Researcher: The target is the periplasmic chaperone Skp from Cyclonatronum.

Target sequence: MLVLGVSQLFAQQRIGYAEPQRILDSIPEREQVETQLEAFYNEWEQDYNQMYERYSEELFLFEESRNQLSSAQVRQEEARLSQMVEELTLMQQEFGVMFEERRAELLIPIVERINRAIEAVAEERGLDYVFQSETSNAEPIFFIIRDNPHSVNITDEVIARMNR

Starting binder: SKEQIEQIKENLEIVREHREQLQENFAKSKESFAKMKEEPDGRAPPPPRKATDEYFKMSRDEINKAERFIRKLERQLEEEEEEEEEEQ

Modeller: All structures and outcomes here are computed rather than measured, with each effect judged by comparing predicted interfaces.

Researcher: What does the first round, p.Asp41Gly + p.Tyr55Met + p.Gln76Asn, do to the binder?

Modeller: Predicted binding is stronger, making this the current lead. In the binder's second helix, Tyr55 only grazes the target, whereas Met55 packs against target Ala104 and Ile108. A flexible nonpolar chain may fit that helical surface better, though no substitution is tested alone. Binder Gly41 gains faint contacts from the loop, and Asn76 gives up a hydrogen bond to target Gln13.

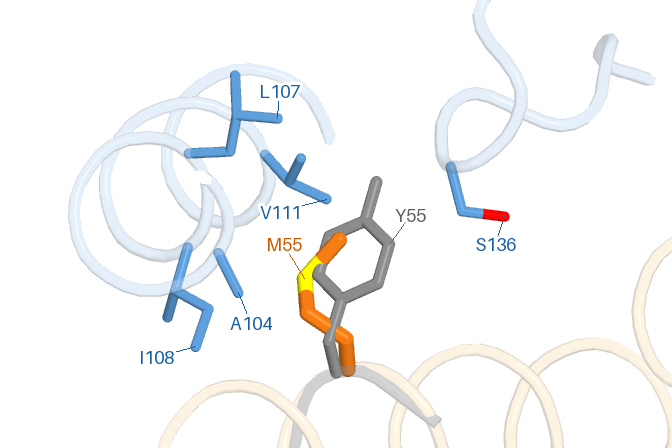
Binder p.Tyr55Met beside target Ala104 and Ile108, with the old side chain gray, the new one orange and target residues blue. Dashes in these pictures mark polar contacts in a single prediction; only those that persist from model to model count as bonds in the text.

Researcher: And p.Gln7Tyr + p.His18Asn + p.Glu83Asp?

Modeller: Predicted binding is much weaker, and the binder cannot be placed reliably. In the current lead's first helix, Gln7 rests on target His150, while His18 packs against target Tyr129 and Phe131 and hydrogen-bonds to Tyr129 and the Gln132 backbone. Binder Glu83 has no lasting contact. Losing the histidine's network is a plausible cause.

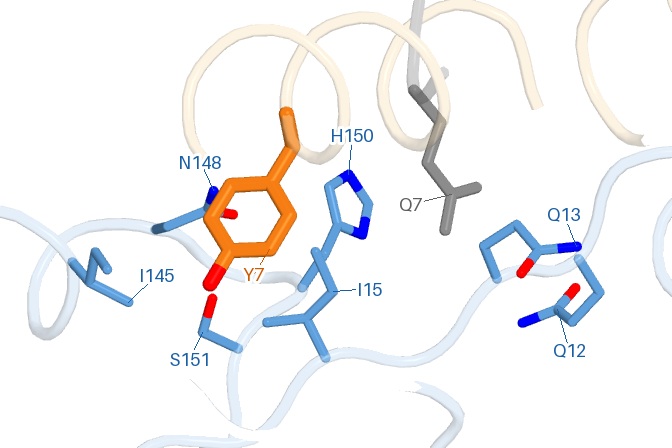
Binder p.Gln7Tyr, overlaid on the earlier pose, near target Gln13 and His150.

Researcher: What about p.Gln4Ala + p.Ala51Lys?

Modeller: This gives far weaker predicted binding, with no trustworthy placement. In the current lead, Gln4 touches target Ala11. Binder Ala51, near the start of the second helix, sits against target Ala104 and Glu105, its backbone hydrogen-bonded to Glu101. Lysine may be too large there, despite the nearby acids.

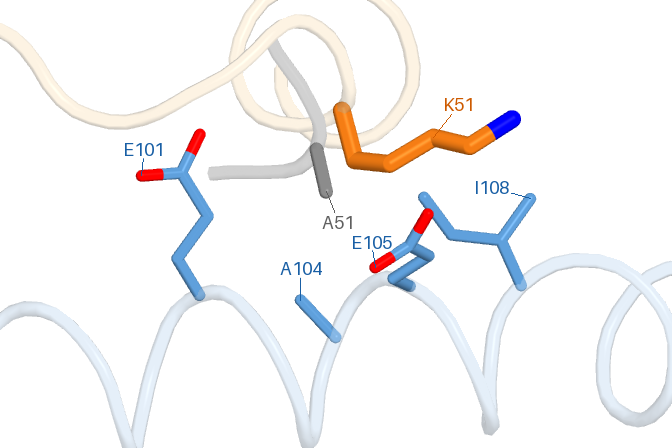
Binder p.Ala51Lys with target Glu101, Ala104 and Glu105.

Researcher: How does p.Gln21Met + p.Glu62Lys fare?

Modeller: Binding is predicted to be stronger, and both substitutions join the current lead. In the first helix, Gln21 only brushes target Ile141, while Met21 packs against it and Thr135, perhaps burying more nonpolar surface. Binder Lys62 lightly touches target Asn115, as the glutamate does, and also Gln132. Binder His18 gains packing against target Gln132, while binder Met58 loses it against target Ile108.

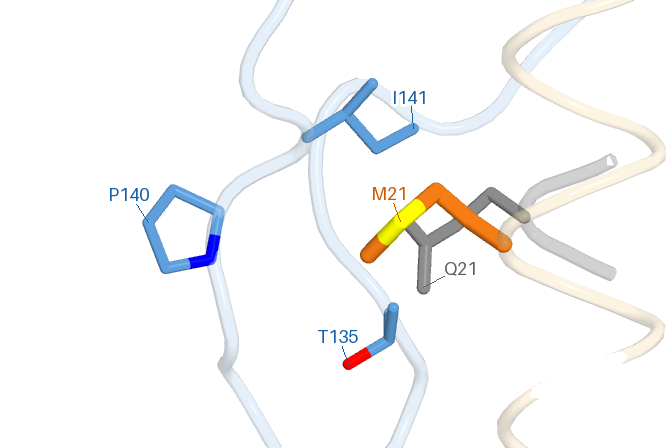
Binder p.Gln21Met beside target Thr135, Pro140 and Ile141.

Researcher: What happens with p.Asn11Tyr + p.Pro47Lys + p.Ala66Val?

Modeller: Predicted binding becomes much weaker. Binder Tyr11 keeps the hydrogen bond to the target's Gln13 backbone and adds packing, while Lys47 in the binder's loop loses a faint contact with target Val97. Binder Val66, like alanine, meets target Tyr129. Two contacts elsewhere in the first helix disappear, but these changes do not clearly explain so large a drop.

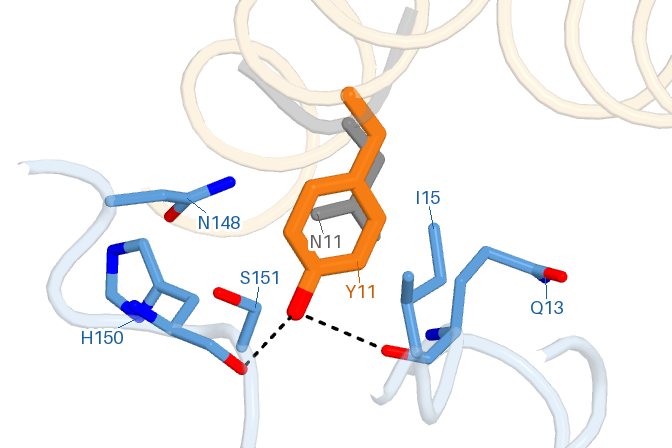
Binder p.Asn11Tyr among target Gln13, Ile15 and His150.

Researcher: And p.Met55Ile + p.Ala66Leu, both in the second helix?

Modeller: Much weaker binding is predicted, and the binder shifts. Its Ile55 retains target Ala104 and Ile108 and also reaches Pro140 and Ile141, while its Leu66 still meets target Tyr129. Both this round and the previous one enlarge Ala66, suggesting limited room against that ring.

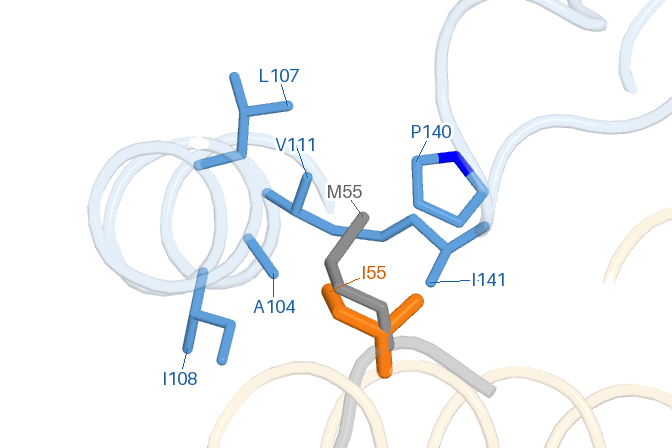
Binder p.Met55Ile with target Ala104, Ile108, Pro140 and Ile141.

Researcher: What comes of p.Glu17Tyr + p.Met58Gln?

Modeller: Predicted binding is about the same, so the current lead stays. Binder Tyr17 keeps contact with target Ile141, adding Phe131 and a hydrogen bond to the Asn137 backbone. Polar Gln58 in the binder loses methionine's packing against target Val111, and binder Gln7 loses its packing against target His150. Gains and losses may cancel.

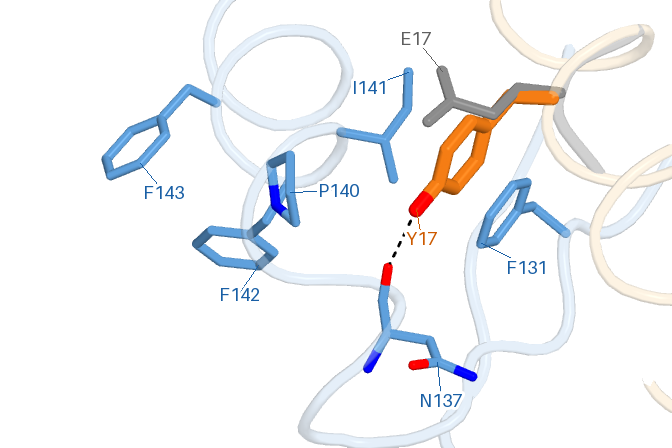
Binder p.Glu17Tyr near target Phe131, Asn137 and Ile141.

Researcher: How about p.Glu17Leu + p.Arg43Met + p.Ala66Lys?

Modeller: Modelled binding is far weaker, and the binder's position is uncertain. In the current lead, Glu17 contacts target Ile141, Arg43 grazes target Leu90, and Ala66 lies against target Tyr129. A long, charged replacement for that alanine is a reasonable suspect.

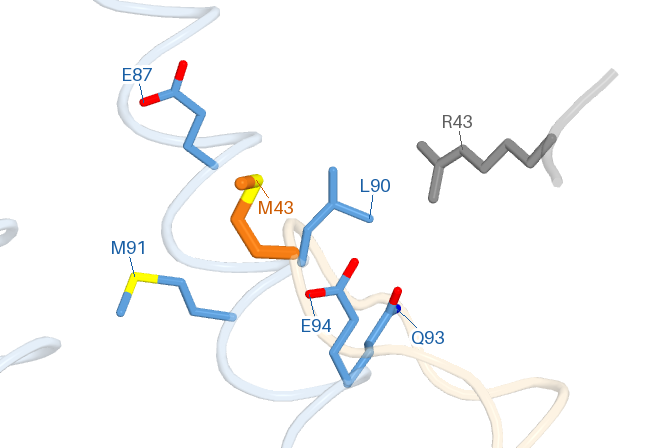
Binder p.Arg43Met, superimposed on the earlier pose, near target Glu87, Leu90 and Glu94.

Researcher: What does p.Glu20Ala + p.Ala51Gly + p.Lys62Phe do?

Modeller: It makes predicted binding much weaker. Binder Gly51 keeps the backbone hydrogen bond to target Glu101 but loses packing against Ala104 and Glu105. Glycine lacks alanine's methyl group and tends to destabilize helices, and either could matter. Binder Phe62 gains packing against target Asn115, while binder position 20 has no steady contact either way.

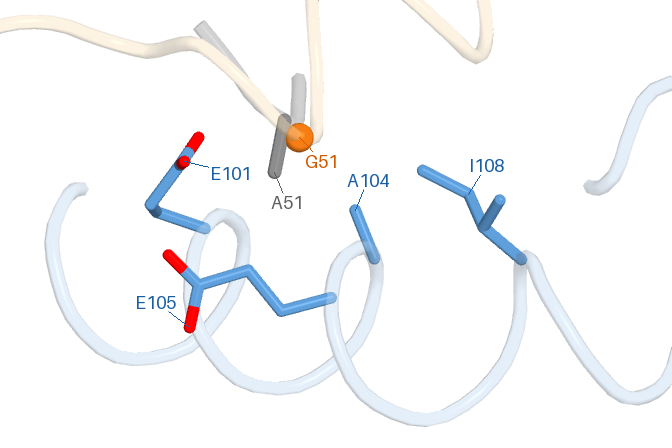
Binder p.Ala51Gly beside target Glu101, Ala104 and Glu105.

Researcher: And p.Glu10Ala + p.Glu17Leu, in the first helix?

Modeller: Predicted binding hardly changes, and neither is kept. Binder Ala10 loses a faint contact with target Asn148, and binder Leu17 meets target Ile141 just as glutamate does. Leucine's tolerance here points toward p.Arg43Met or p.Ala66Lys as the earlier problem.

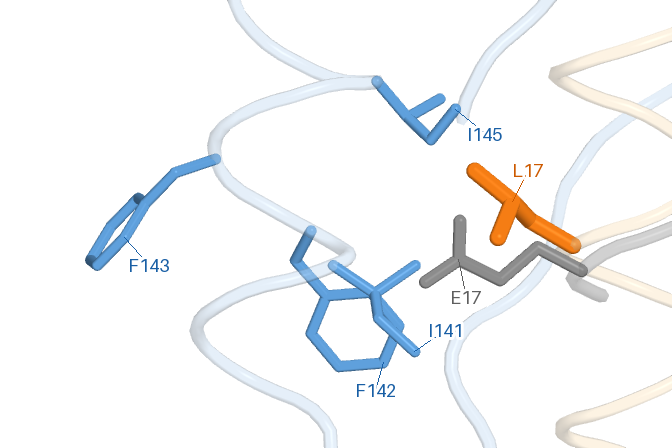
Binder p.Glu17Leu near target Ile141 and Phe143.

Researcher: What follows from p.Arg49Thr + p.Glu54Lys?

Modeller: Stronger predicted binding makes this the current lead. Binder Glu54 sits near target Glu112, a like charge, whereas Lys54 forms a salt bridge with it and retains packing against target Ile108. Turning repulsion into attraction probably helps, though the loop changes too: binder Thr49 has less contact with target Val97 than arginine does, and binder Pro47 gains target Met98.

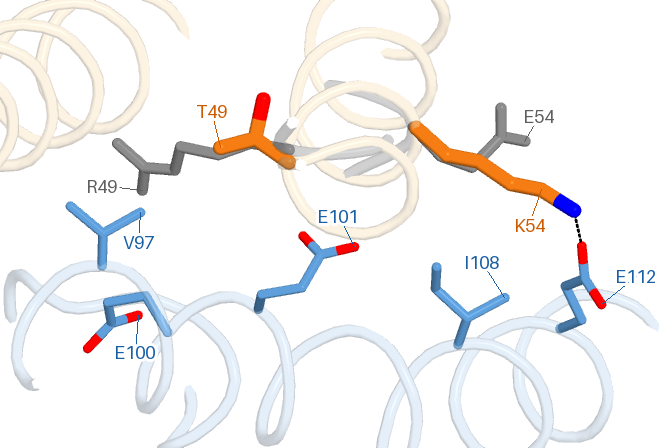
Binder p.Arg49Thr + p.Glu54Lys with target Val97, Glu101, Ile108 and Glu112.

Researcher: How does p.Ala66Ile + p.Phe69Val compare?

Modeller: Predicted binding is far weaker, with no dependable arrangement of the complex. In the current lead's second helix, Phe69 spans target Gln13, Ile15, Asp128 and Tyr129. Valine probably cannot cover that patch, and binder Ile66 may crowd target Tyr129. The two effects cannot be separated.

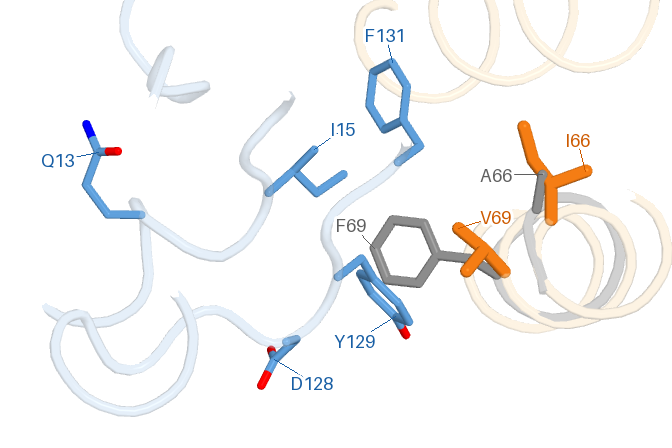
Binder p.Ala66Ile + p.Phe69Val beside target Gln13, Ile15, Asp128 and Tyr129.

Researcher: What about p.Ile8Leu + p.Glu10Tyr?

Modeller: The current lead remains, as predicted binding is essentially unchanged. Binder Leu8 newly brushes target Gln13, and binder Tyr10 turns a light touch on target Asn148 into packing. More contact with these target loops apparently adds little.

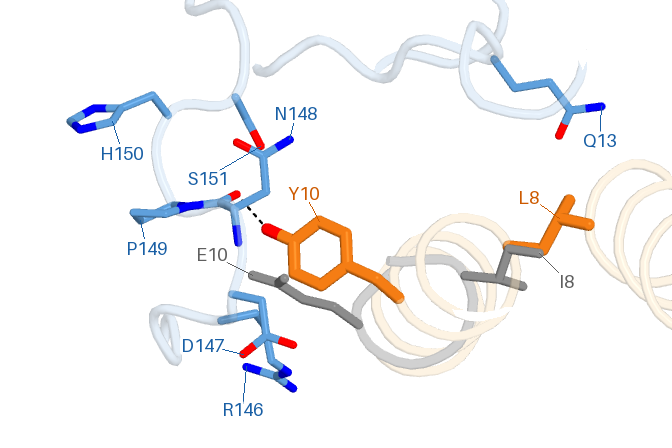
Binder p.Ile8Leu + p.Glu10Tyr near target Gln13, Asn148 and His150.

Researcher: And p.Glu38Leu + p.Ala51Met?

Modeller: Binding comes out much weaker in the prediction, and the binder moves. Its Met51 loses the backbone hydrogen bond to target Glu101 and the packing against Ala104 and Glu105. Its loop residue Leu38 meets target Tyr48 and Leu88, while its Phe33 and Met36 lose target Glu100. Bulk at binder position 51 may dislodge the helix, or leucine may favor another site.

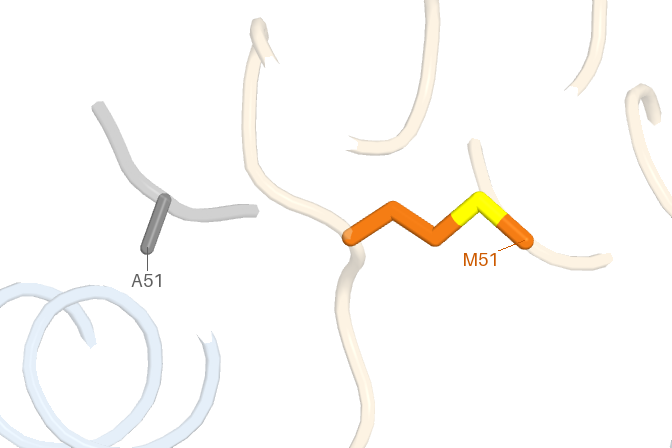
Binder p.Ala51Met, with the old binder overlaid on the new pose and no target residue close enough to draw.

Researcher: What is the effect of p.Glu10His + p.Pro40His?

Modeller: Predicted binding stays level, so neither is adopted. Binder His10 packs against target Asn148, and His40 in the binder's loop against target Gln93. Both replace glancing contacts, suggesting that these polar spots contribute little.

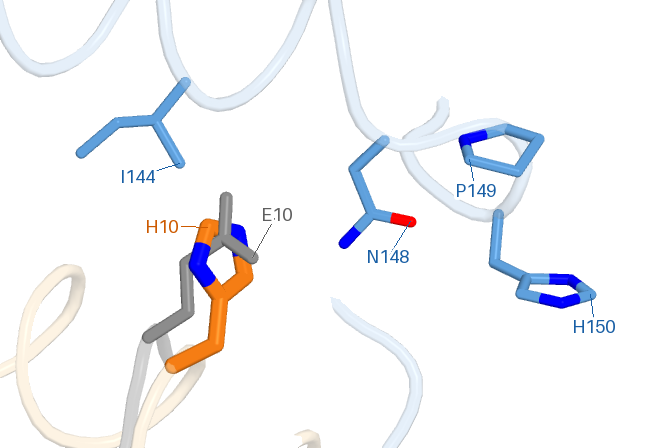
Binder p.Glu10His beside target Asn148 and His150.

Researcher: And p.Pro40Asn + p.Lys65Phe?

Modeller: There is no appreciable change in predicted binding, and the current lead holds. Binder Asn40 trades a faint contact with target Gln93 for one with Glu94. Binder Phe65 packs against target Tyr129, which lysine only skims, and the contacts do not explain why this brings no gain.

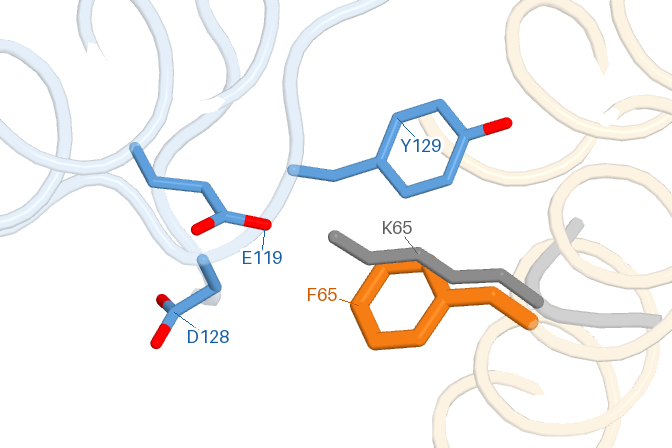
Binder p.Lys65Phe near target Glu119, Asp128 and Tyr129.

Researcher: Which design is best overall?

Modeller: The one carrying p.Gln21Met + p.Asp41Gly + p.Arg49Thr + p.Glu54Lys + p.Tyr55Met + p.Glu62Lys + p.Gln76Asn. Its predicted binding is much stronger than the starting binder's, and its interface is confidently modelled.

Final binder: SKEQIEQIKENLEIVREHREMLQENFAKSKESFAKMKEEPGGRAPPPPTKATDKMFKMSRDKINKAERFIRKLERNLEEEEEEEEEEQ

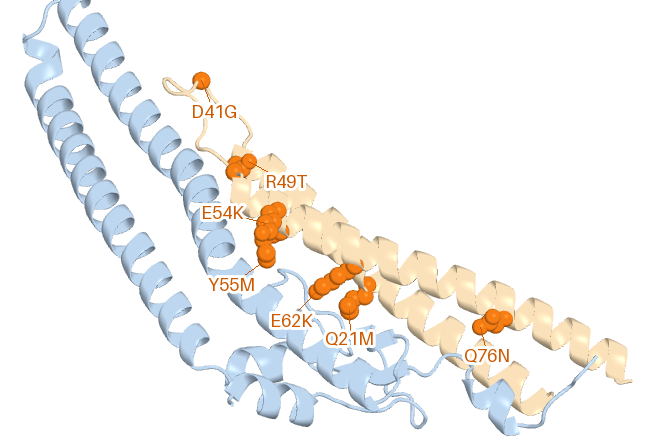
The final complex, with the target pale blue, the binder pale orange and side chains that differ from the start as orange spheres.

Researcher: What does this target want from a binder?

Modeller: Along the target's helix, the predictions favor a binder with alanine at 51, backbone hydrogen bonds from positions 50 to 52 to target Glu101, a positive charge at 54 facing target Glu112, and a flexible nonpolar chain at 55 against target Ala104 and Ile108.

Around the target's Tyr129 strand, they favor keeping the binder's hydrogen-bonding His18, small Ala66 and aromatic Phe69, with methionine at 21 reaching target Thr135. Binder positions 10, 17, 40 and 65 tolerate some variation without clear benefit.

The predictions argue against glycine or long side chains at binder position 51, enlarging Ala66, or shrinking His18 or Phe69. Because every round combines substitutions, these single-position preferences remain inferences.